# Reading an antibody interface on PDCD5, edit by edit

A tyrosine sits in the middle of a helical face on DNA-binding TFAR19-related protein (PDCD5, TFAR19) from the TACK group, with hydrophobic and polar side chains around it. That face is the target for an antibody Fv.

Target sequence: MSYPNSDDENNISQEKNSELKAQKEQMLKQLLSPDARSRLNNIRMVKPDLANLVETYLVNLAAQGKMSGQISDEQLKQILLSIQQPKRDFKINRV

Starting design: VH: DVQLKQSGPGLVQPSQSLSITCTVSGFSLTDYDVHWVRQSPGKGLEWLGVIADDGKTKYNAAFISRLTISKDNSKSQVFFKMNSLQANDTGIYYCGRYDSLYQLLYWGQGTSVTVSS VL: DIQMTQTTSSLSASLGDRVTISCRASQDIIDVLNWYQQKPDGTVKLLIYYAKYLLSGVPSRFSGSGSGTDYSLTISNLEQEDIATYFCQQSLKPPFTFGGGTKLEIK

Structure prediction before any mutation:
């Protein structure tokens, strides 16, 4: 019995990667309110690494069953602020 | 500040049970999962299991027959019990606070466990 | 279960060197990959989360890269305090498995 060559494996891998990306995008559409999704799209245009982190975090959070309902725009803003601030202290340096 | 402090016996006879208490402060057990990880000379770090914020547990299949994790939210304590210890269970056992963004950022100090031969 | 493989178990390098530690997952983990440092005293700390994001307070000489199944931790300008064992971990699916570790020593 012969196995498919590496070209067949590469094609299968590309199809699986495309399906995973499509599933991720569909999941994000369901996880984010319209306002939150719009904000994240705007962030992607300026800070794509930050947008990627948030998307991967949200997908992982949902996959673990840790989400109830959609992420509101206000919740997304809090996540973004948390990621962008140092975790060494919780002090606010300003009033 | 977030802290996880571990207690429990360090020397265990073969076939006996290991019990470790992880007492947490600076966060609520109803808000965060607590994971258990061990380190042994032959296998490095091994993930053992988790007790979630809602109290549900998940165990590594290799340990599921002899491992029980439980907690008391009001006392801020997580309890780890593993039965039927053998020499290859010797190692350092850690509890850690899990967060889906920052993962296992906060670890207990570890409990060194020696299973005497 | 998702297996995590670090093929190099021990690595020796000189101060100032650039060191790369590899980690391979048995399946696509979509960047849900973390790097931990364990000092000789047993203290474990997170360095990098989600493959490439450096925890605040970790020196900028540490960086993470990779995607899919292949990931790397790079230490530029190696310093004495970097003597440690480095573990990758996937946290996509339980059990949240670790790689076997790479012990870094200074020549």
């Amino acid at each position: 019995m012969s196995y498919p060559n590496s070209d067949d494996e590469n094609n299968i891998s590309q199809e699986k990667n495309s399906e995973l990306k499509a599933q991720k995008e569909q999941m994000l559409k369901q996880l984010l309110s319209p306002d939150a999704r719009s904000r994240l799209n705007n962030i992607r245009m300026v800070k794509p690494d930050l947008a990627n982190l948030v998307e991967t975090y949200l997908v992982n959070l949902a996959a673990q069953g840790k989400m109830s309902g959609q992420i509101s725009d206000e919740q997304l803003k809090q996540i973004l602020l948390s990621i962008q601030q140092p975790k060494r202290d919780f002090k606010i340096n300003r009033v | 500040d977030v802290q996880l402090k571990q207690s429990g016996p360090g020397l265990v006879q073969p076939s006996q049970s290991l019990s470790i208490t992880c007492t947490v402060s600076g966060f609520s057990l109803t808000d965060y999962d607590v994971h258990w990880v061990r380190q042994s000379p032959g296998k490095g770090l091994e993930w053992l299991g988790v007790i979630a914020d809602d109290g549900k547990t998940k165990y590594n299949a290799a340990f599921i027959s002899r491992l029980t994790i439980s907690k008391d939210n009001s006392k801020s304590q997580v309890f780890f019990k593993m039965n039927s210890l053998q020499a290859n269970d010797t190692g350092i056992y850690y509890c850690g606070r899990y967060d889906s963004l920052y993962q296992l950022l906060y670890w207990g100090q570890g409990t060194s466990v020696t299973v005497s031969s | 279960d998702i297996q995590m493989t670090q093929t190099t178990s021990s690595l020796s390098a000189s101060l100032g060197d650039r060191v790369t530690i590899s980690c391979r997952a048995s399946q696509d983990i979509i960047d849900v990959l973390n790097w931990y440092q364990q000092k000789p005293d047993g203290t474990v700390k997170l360095l990098i989360y989600y493959a490439k994001y450096l925890l605040s307070g970790v020196p900028s000489r540490f960086s993470g890269s990779g995607s899919g199944t292949d990931y790397s931790l790079t230490i530029s300008n190696l310093e004495q305090e970097d003597i440690a064992t480095y573990f990758c971990q996937q946290s996509l699916k339980p059990p949240f498995t670790f790689g076997g570790g790479t012990k870094l020593e200074i020549k």

All structures and outcomes here come from computation, not from laboratory measurement. Numbering is sequential along each chain. Antibody residues are marked heavy-chain or light-chain, and unmarked residues belong to the target.

At the start, the heavy-chain CDR-H3 loop and light-chain CDR-L2 loop meet around that tyrosine, Y57, while heavy-chain D33 and D53 form salt bridges with K66. Each candidate is built from the best design so far, the incumbent, and compared with it.

## 1. What does heavy-chain A52E do near a lysine?

Heavy-chain A52, in CDR-H2, only grazes K66. With glutamate there, computed binding goes up, and this candidate becomes the incumbent. The new side chain also just brushes K66, so direct contacts do not explain the gain, though attraction between opposite charges may contribute.

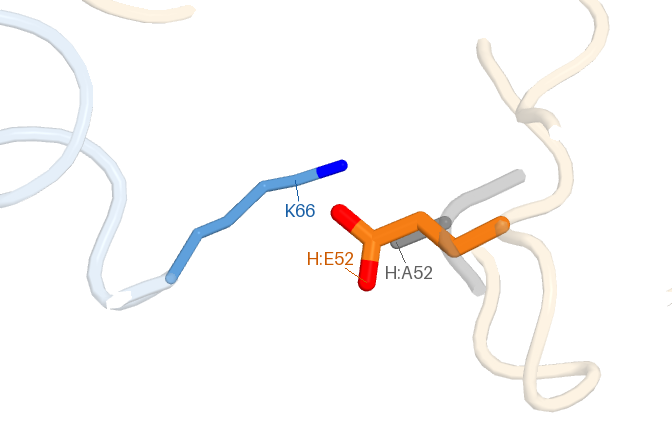
Heavy-chain A52E beside K66, with the old side chain gray, the new one orange and target residues blue. Only one of the repeated predictions is pictured each time, with dashes for its possible hydrogen bonds; the text follows the consensus of the predictions, so the two can differ.

## 2. Can valine stand in for tyrosine in light-chain Y53V?

Light-chain Y53, in CDR-L2, lies against D49 and L53 and hydrogen-bonds to their backbone. The candidate comes out behind in the prediction and is dropped. Valine still touches L53, but it is short and has no hydroxyl, so the missing hydrogen bonds are the likely cost.

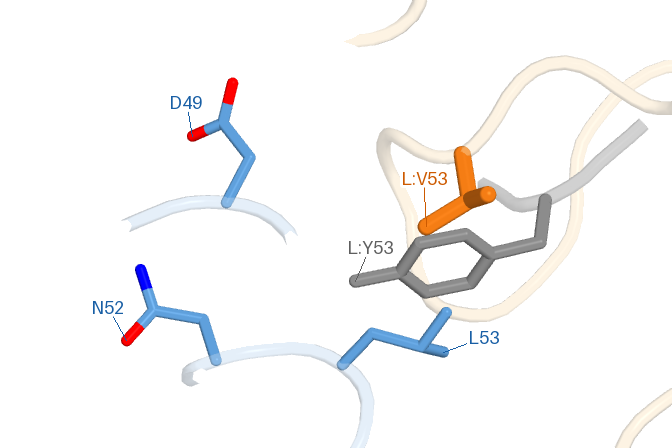
Light-chain Y53V with D49, N52 and L53.

## 3. What happens with heavy-chain Y98Q and light-chain Y50Q together?

Heavy-chain Y98, in CDR-H3, hydrogen-bonds to Q64. Light-chain Y50, in CDR-L2, spreads across L53, T56, Y57 and N60 and hydrogen-bonds to N60. Computed binding goes down sharply, and the incumbent stays. The antibody can no longer be placed reliably on the target. Glutamine lacks the ring's broad surface, but this pair cannot show which edit matters more.

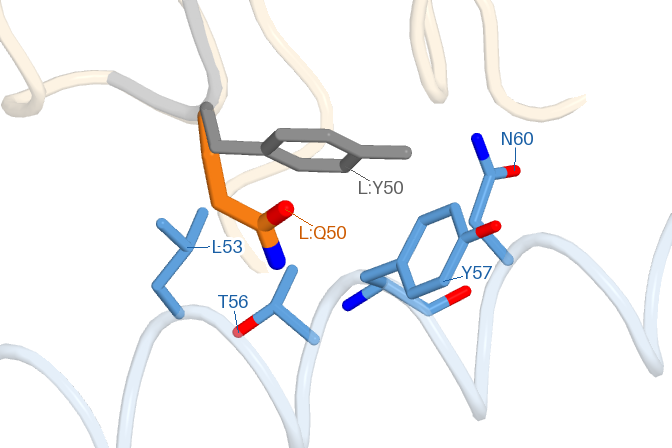
Light-chain Y50Q laid onto the earlier design's pose, with L53, T56, Y57 and N60.

## 4. How do heavy-chain L101V and light-chain D31S fare?

Heavy-chain L101, in CDR-H3, nestles among L53, Y57 and I83, while light-chain D31, in CDR-L1, skims T56. The pair is predicted to be damaging and is set aside. The pose shifts, valine keeps Y57 and I83 but loses L53, and serine stays marginal. Shorter hydrophobic reach is a plausible cause, although neither edit is tested alone.

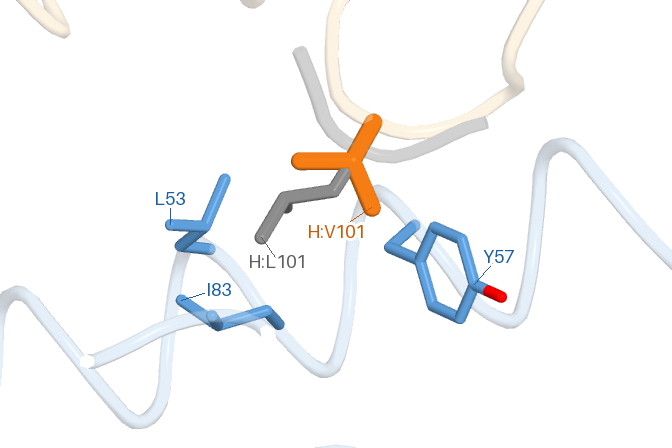
Heavy-chain L101V with L53, Y57 and I83.

## 5. What does light-chain Y50T do on its own?

Threonine replaces the light-chain Y50 ring that covers L53, T56, Y57 and N60. This candidate comes out far behind in the prediction and is discarded. No trustworthy binding arrangement emerges. Threonine has a hydroxyl too, but it probably cannot span this stretch of helix as a ring does.

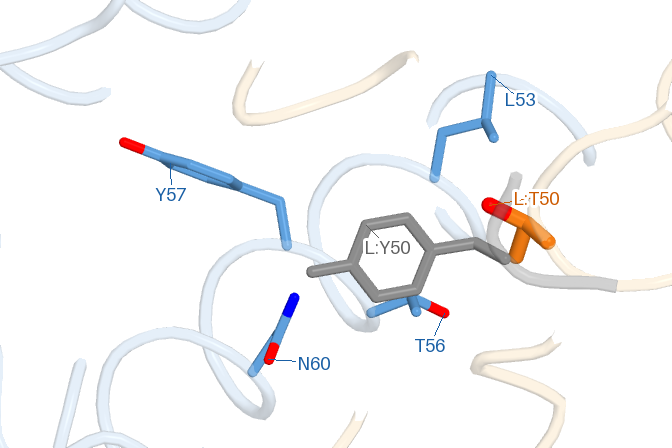
Light-chain Y50T with L53, T56, Y57 and N60.

## 6. How does light-chain L92H affect a loose contact?

Light-chain L92, in CDR-L3, makes only glancing contact with N60, A63 and Q64. Computed binding goes down with histidine, so leucine stays. Histidine hydrogen-bonds to N60, and light-chain I30 also comes to touch it, but light-chain Y50 loses both its bond and its packing there. The new bond seems to displace a more useful one.

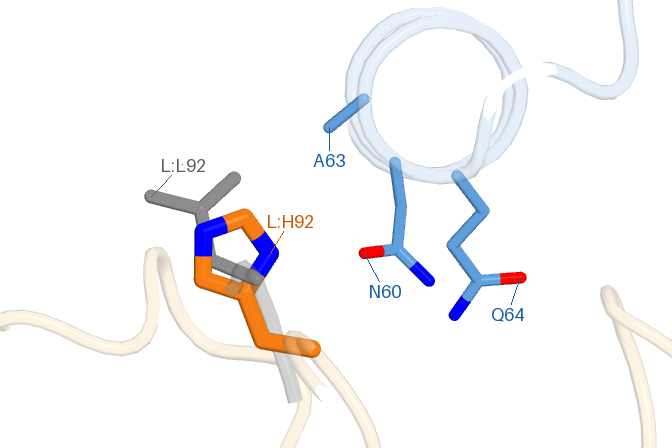
Light-chain L92H with N60, A63 and Q64.

## 7. What does proline do in heavy-chain S100P?

Heavy-chain S100, in CDR-H3, rests against Y57 and L61. The edit is predicted to be advantageous and joins the incumbent. Proline keeps those neighbors and adds N93, in the loop near the target's C-terminus. As the pose shifts, heavy-chain D33 and D53 hydrogen-bond to N93, and heavy-chain E52 forms a salt bridge with R94. The nonpolar ring probably suits the helix surface and may stiffen CDR-H3 in a shape that also engages the target loop.

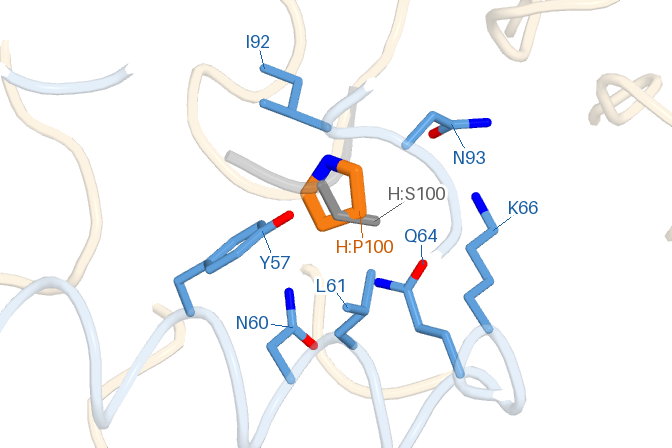
Heavy-chain S100P with Y57, N60, L61, Q64, K66, I92 and N93.

## 8. How does a larger ring fare in light-chain L92W?

Light-chain L92 still hovers near N60, A63 and Q64. Tryptophan is predicted to be tolerated, with no clear gain, and is not kept. It settles against V59, N60 and A63 without displacing light-chain Y50. Elsewhere, heavy-chain D99 gains contact with N93 and light-chain Y53 loses a hydrogen bond to N52, so gains and losses may cancel.

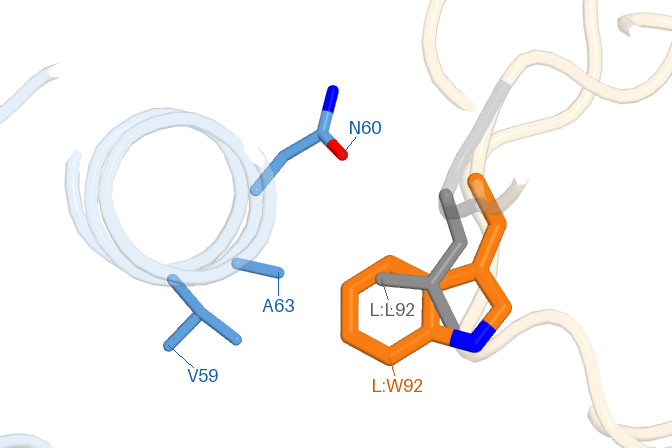
Light-chain L92W with V59, N60 and A63.

## 9. Does heavy-chain D99L suit an isoleucine neighbor?

Heavy-chain D99, in CDR-H3, leans on I92. Computed binding goes down steeply with leucine, and aspartate stays. Leucine finds no lasting partner, and the links from heavy-chain D33 and P100 to N93 disappear, along with the heavy-chain E52 bridge to R94. Despite its hydrophobic neighbor, this position appears to need a small polar side chain.

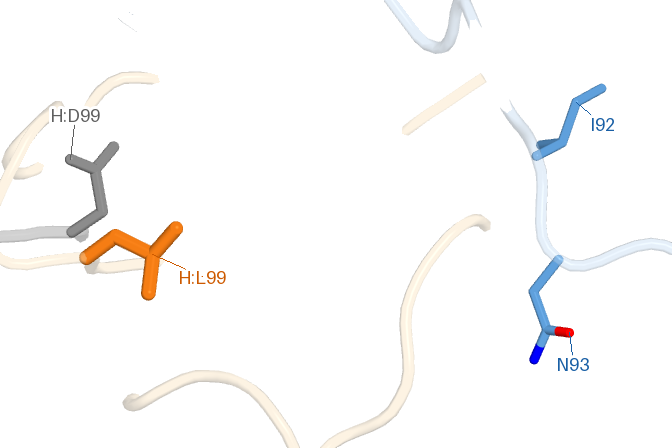
Heavy-chain D99L with I92 and N93.

## 10. What does heavy-chain Y98Q do alone?

Heavy-chain Y98 both touches and hydrogen-bonds to Q64. The edit is predicted to be severely damaging and is not adopted. Glutamine holds no consistent contact, and the pose moves. Heavy-chain Y32 picks up D89 and heavy-chain D33 picks up R94, but the hydrogen bonds to N93 and the heavy-chain E52 salt bridge go. The ring probably helps position the surrounding loops.

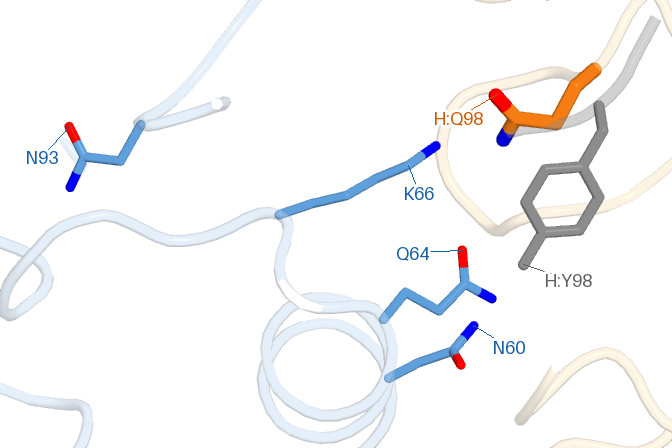
Heavy-chain Y98Q with N60, Q64, K66 and N93.

## 11. Does the charge removed by heavy-chain D31S matter?

Heavy-chain D31, in CDR-H1, sits at the fringe of K91 and N93. Computed binding hardly moves, and the incumbent stands. Serine is just as peripheral, which suggests that the aspartate gains little from the nearby lysine.

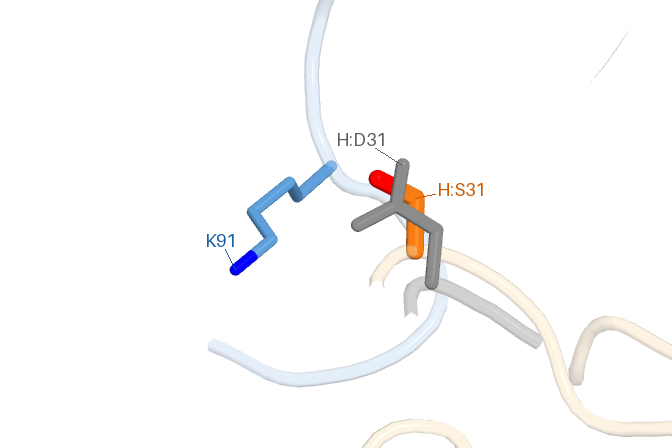
Heavy-chain D31S beside K91.

## 12. What follows from losing a side chain in light-chain D28G?

Light-chain D28, in CDR-L1, only brushes L20. The candidate comes out about level in the prediction and is not carried forward. Glycine makes no regular contact with the target, but there was apparently little to lose.

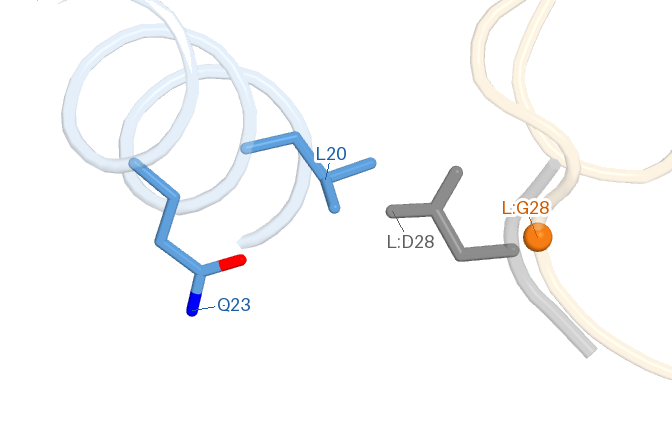
Light-chain D28G with L20 and Q23.

## 13. How do heavy-chain D99W and light-chain Y50L combine?

Heavy-chain D99 contacts I92, and light-chain Y50 lies along L53, T56, Y57 and N60. Together, the edits send computed binding far down, leaving the incumbent in place. The modelled complex is too uncertain to read contacts from. Other substitutions at each position have already fared badly alone, so either edit could be responsible.

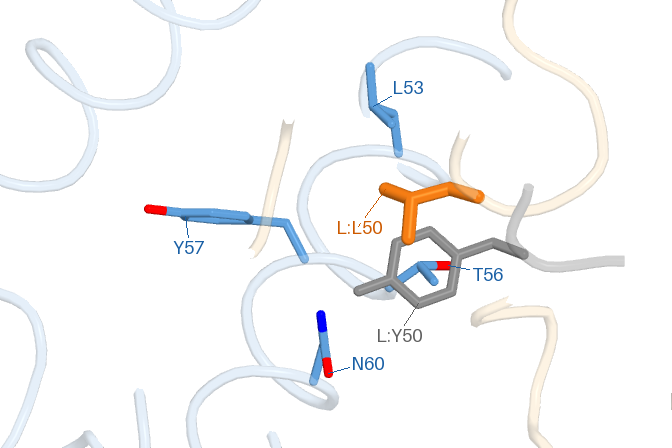
Light-chain Y50L with L53, T56, Y57 and N60.

## 14. What about heavy-chain D99N with light-chain I30L?

Heavy-chain D99 rests on I92, and light-chain I30, in CDR-L1, on V59. This candidate comes out ahead in the prediction, and both edits enter the incumbent.

Leucine keeps the V59 contact, while asparagine hydrogen-bonds to the backbone of F90 and I92. Heavy-chain Y32 now bonds to D89 and the F90 backbone and lies against K91. Heavy-chain L101 gives up I83 and I92, and heavy-chain Y102 also leaves I92. An amide can both donate and accept hydrogen bonds, which plausibly suits exposed backbone, but the gain belongs to the pair.

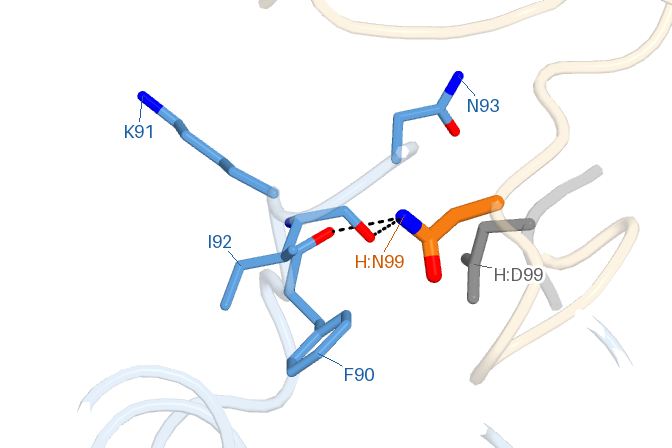
Heavy-chain D99N with F90, K91, I92 and N93.

## 15. Can isoleucine do the tyrosine's job in light-chain Y53I?

Light-chain Y53 touches L53 and hydrogen-bonds to N52 and the backbone of D49 and L53. Isoleucine is predicted to be damaging, so tyrosine remains. As with valine, only the L53 packing survives, again pointing to the value of tyrosine's polar contacts. Heavy-chain Y32 also lets go of the target loop, and a new salt bridge from heavy-chain D31 to K91 does not appear to compensate.

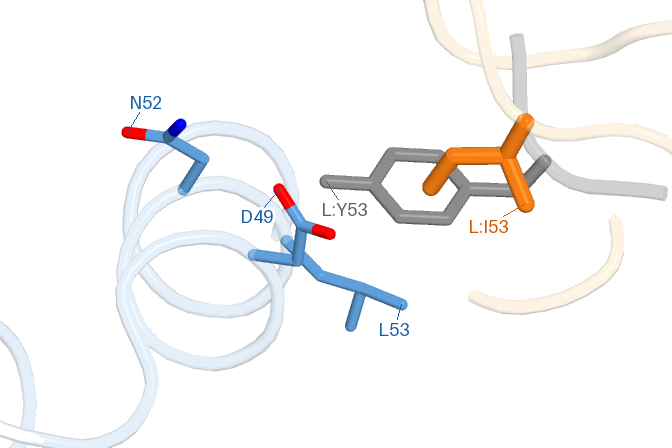
Light-chain Y53I with D49, N52 and L53.

## 16. What does a longer side chain do in heavy-chain N99M?

Heavy-chain N99 hydrogen-bonds to the backbone of F90 and I92. Computed binding goes down heavily, and asparagine is retained. Methionine touches D89 instead, and heavy-chain Y32 loses its hold on D89, F90 and K91. Like leucine, it probably lacks the compact polar group this position needs.

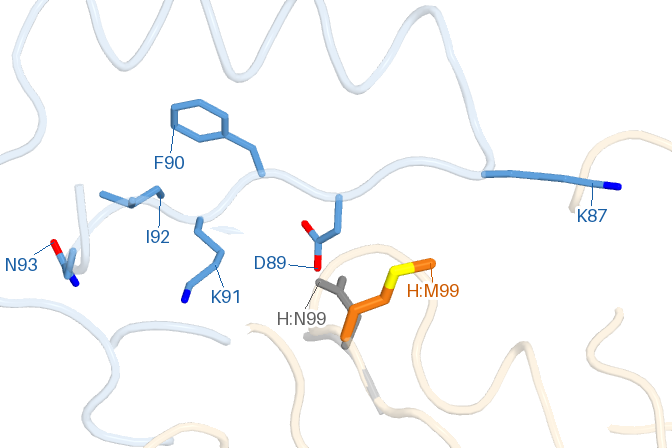
Heavy-chain N99M with K87, D89, F90, K91, I92 and N93.

## 17. How does light-chain Y49R play out in the framework?

Light-chain Y49, just before CDR-L2, presses against L53. The arginine candidate falls behind in the prediction and is left out. Arginine scarcely reaches L53. Heavy-chain L101 regains I83, but heavy-chain P100 loses its backbone hydrogen bond to N60 and heavy-chain Y102 leaves R88. A flexible, charged side chain is likely a poorer cover for leucine than a ring.

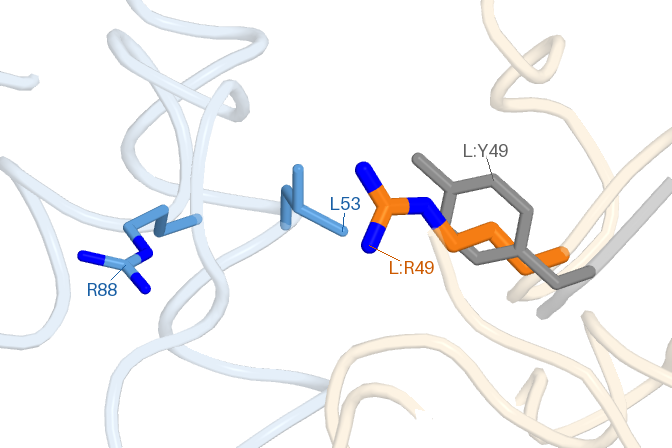
Light-chain Y49R with L53 and R88.

## 18. What do heavy-chain Y32N and N99D do together?

Heavy-chain Y32, in CDR-H1, engages D89, F90 and K91, while heavy-chain N99 bonds to the F90 and I92 backbone. The pair is predicted to be highly damaging and is not kept. Neither replacement holds onto the target, the pose shifts, and the hydrogen bonds to N93 and the heavy-chain E52 bridge to R94 are lost. The grip on the target loop seems to unravel, though the edits' separate shares are unknown.

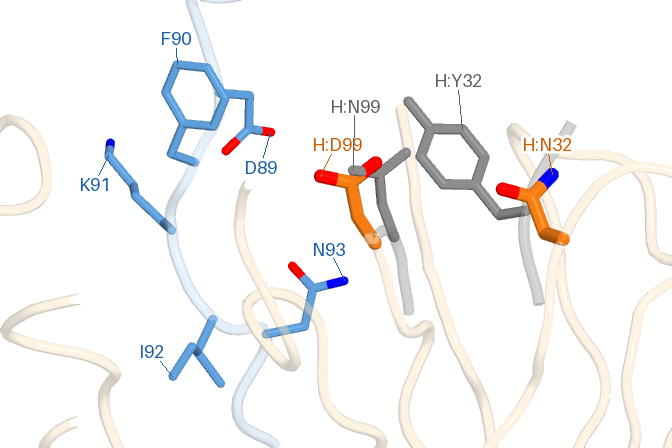
Heavy-chain Y32N and N99D with D89, F90, K91, I92 and N93.

## The resulting design

Candidate 14 is the overall best, carrying heavy-chain A52E, D99N and S100P and light-chain I30L. Its predicted binding is far better than the starting design's, and its interface is modelled with confidence.

Final design: VH: DVQLKQSGPGLVQPSQSLSITCTVSGFSLTDYDVHWVRQSPGKGLEWLGVIEDDGKTKYNAAFISRLTISKDNSKSQVFFKMNSLQANDTGIYYCGRYNPLYQLLYWGQGTSVTVSS VL: DIQMTQTTSSLSASLGDRVTISCRASQDILDVLNWYQQKPDGTVKLLIYYAKYLLSGVPSRFSGSGSGTDYSLTISNLEQEDIATYFCQQSLKPPFTFGGGTKLEIK

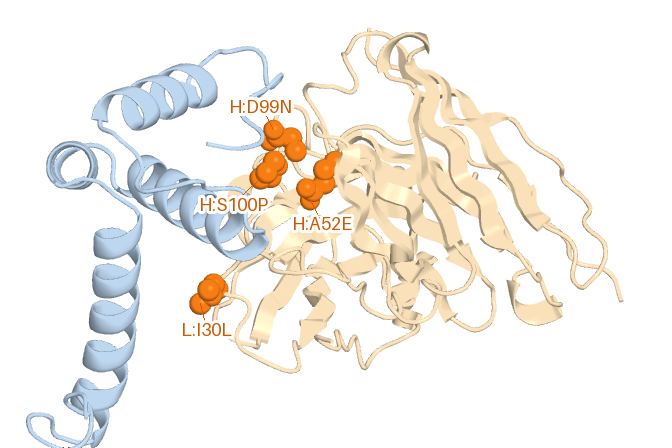
The whole final complex, with the target pale blue, the binder pale orange and side chains that differ from the start as orange spheres.

## What does this target want from a binder?

On the helical face, the predictions favor tyrosines: light-chain Y50 across L53, T56, Y57 and N60, light-chain Y53 bonding around D49 and N52, light-chain Y49 over L53, and heavy-chain Y98 at Q64. Between them, heavy-chain P100 and L101 supply nonpolar surface against Y57.

Along the target loop from D89 to R94, the predictions favor polar partners. Heavy-chain position 99 suits a small polar side chain, with asparagine in the best design reading the backbone alongside heavy-chain Y32. Acidic heavy-chain D33, E52, D53 and D54 together meet K66, N93 and R94.

The predictions argue against replacing the interface tyrosines with non-aromatic residues, putting larger hydrophobic side chains at heavy-chain position 99, or adding a hydrogen bond to N60 at the expense of light-chain Y50. The edits tried at heavy-chain D31 and light-chain D28 make little computed difference, so those rim positions look like the safest to vary.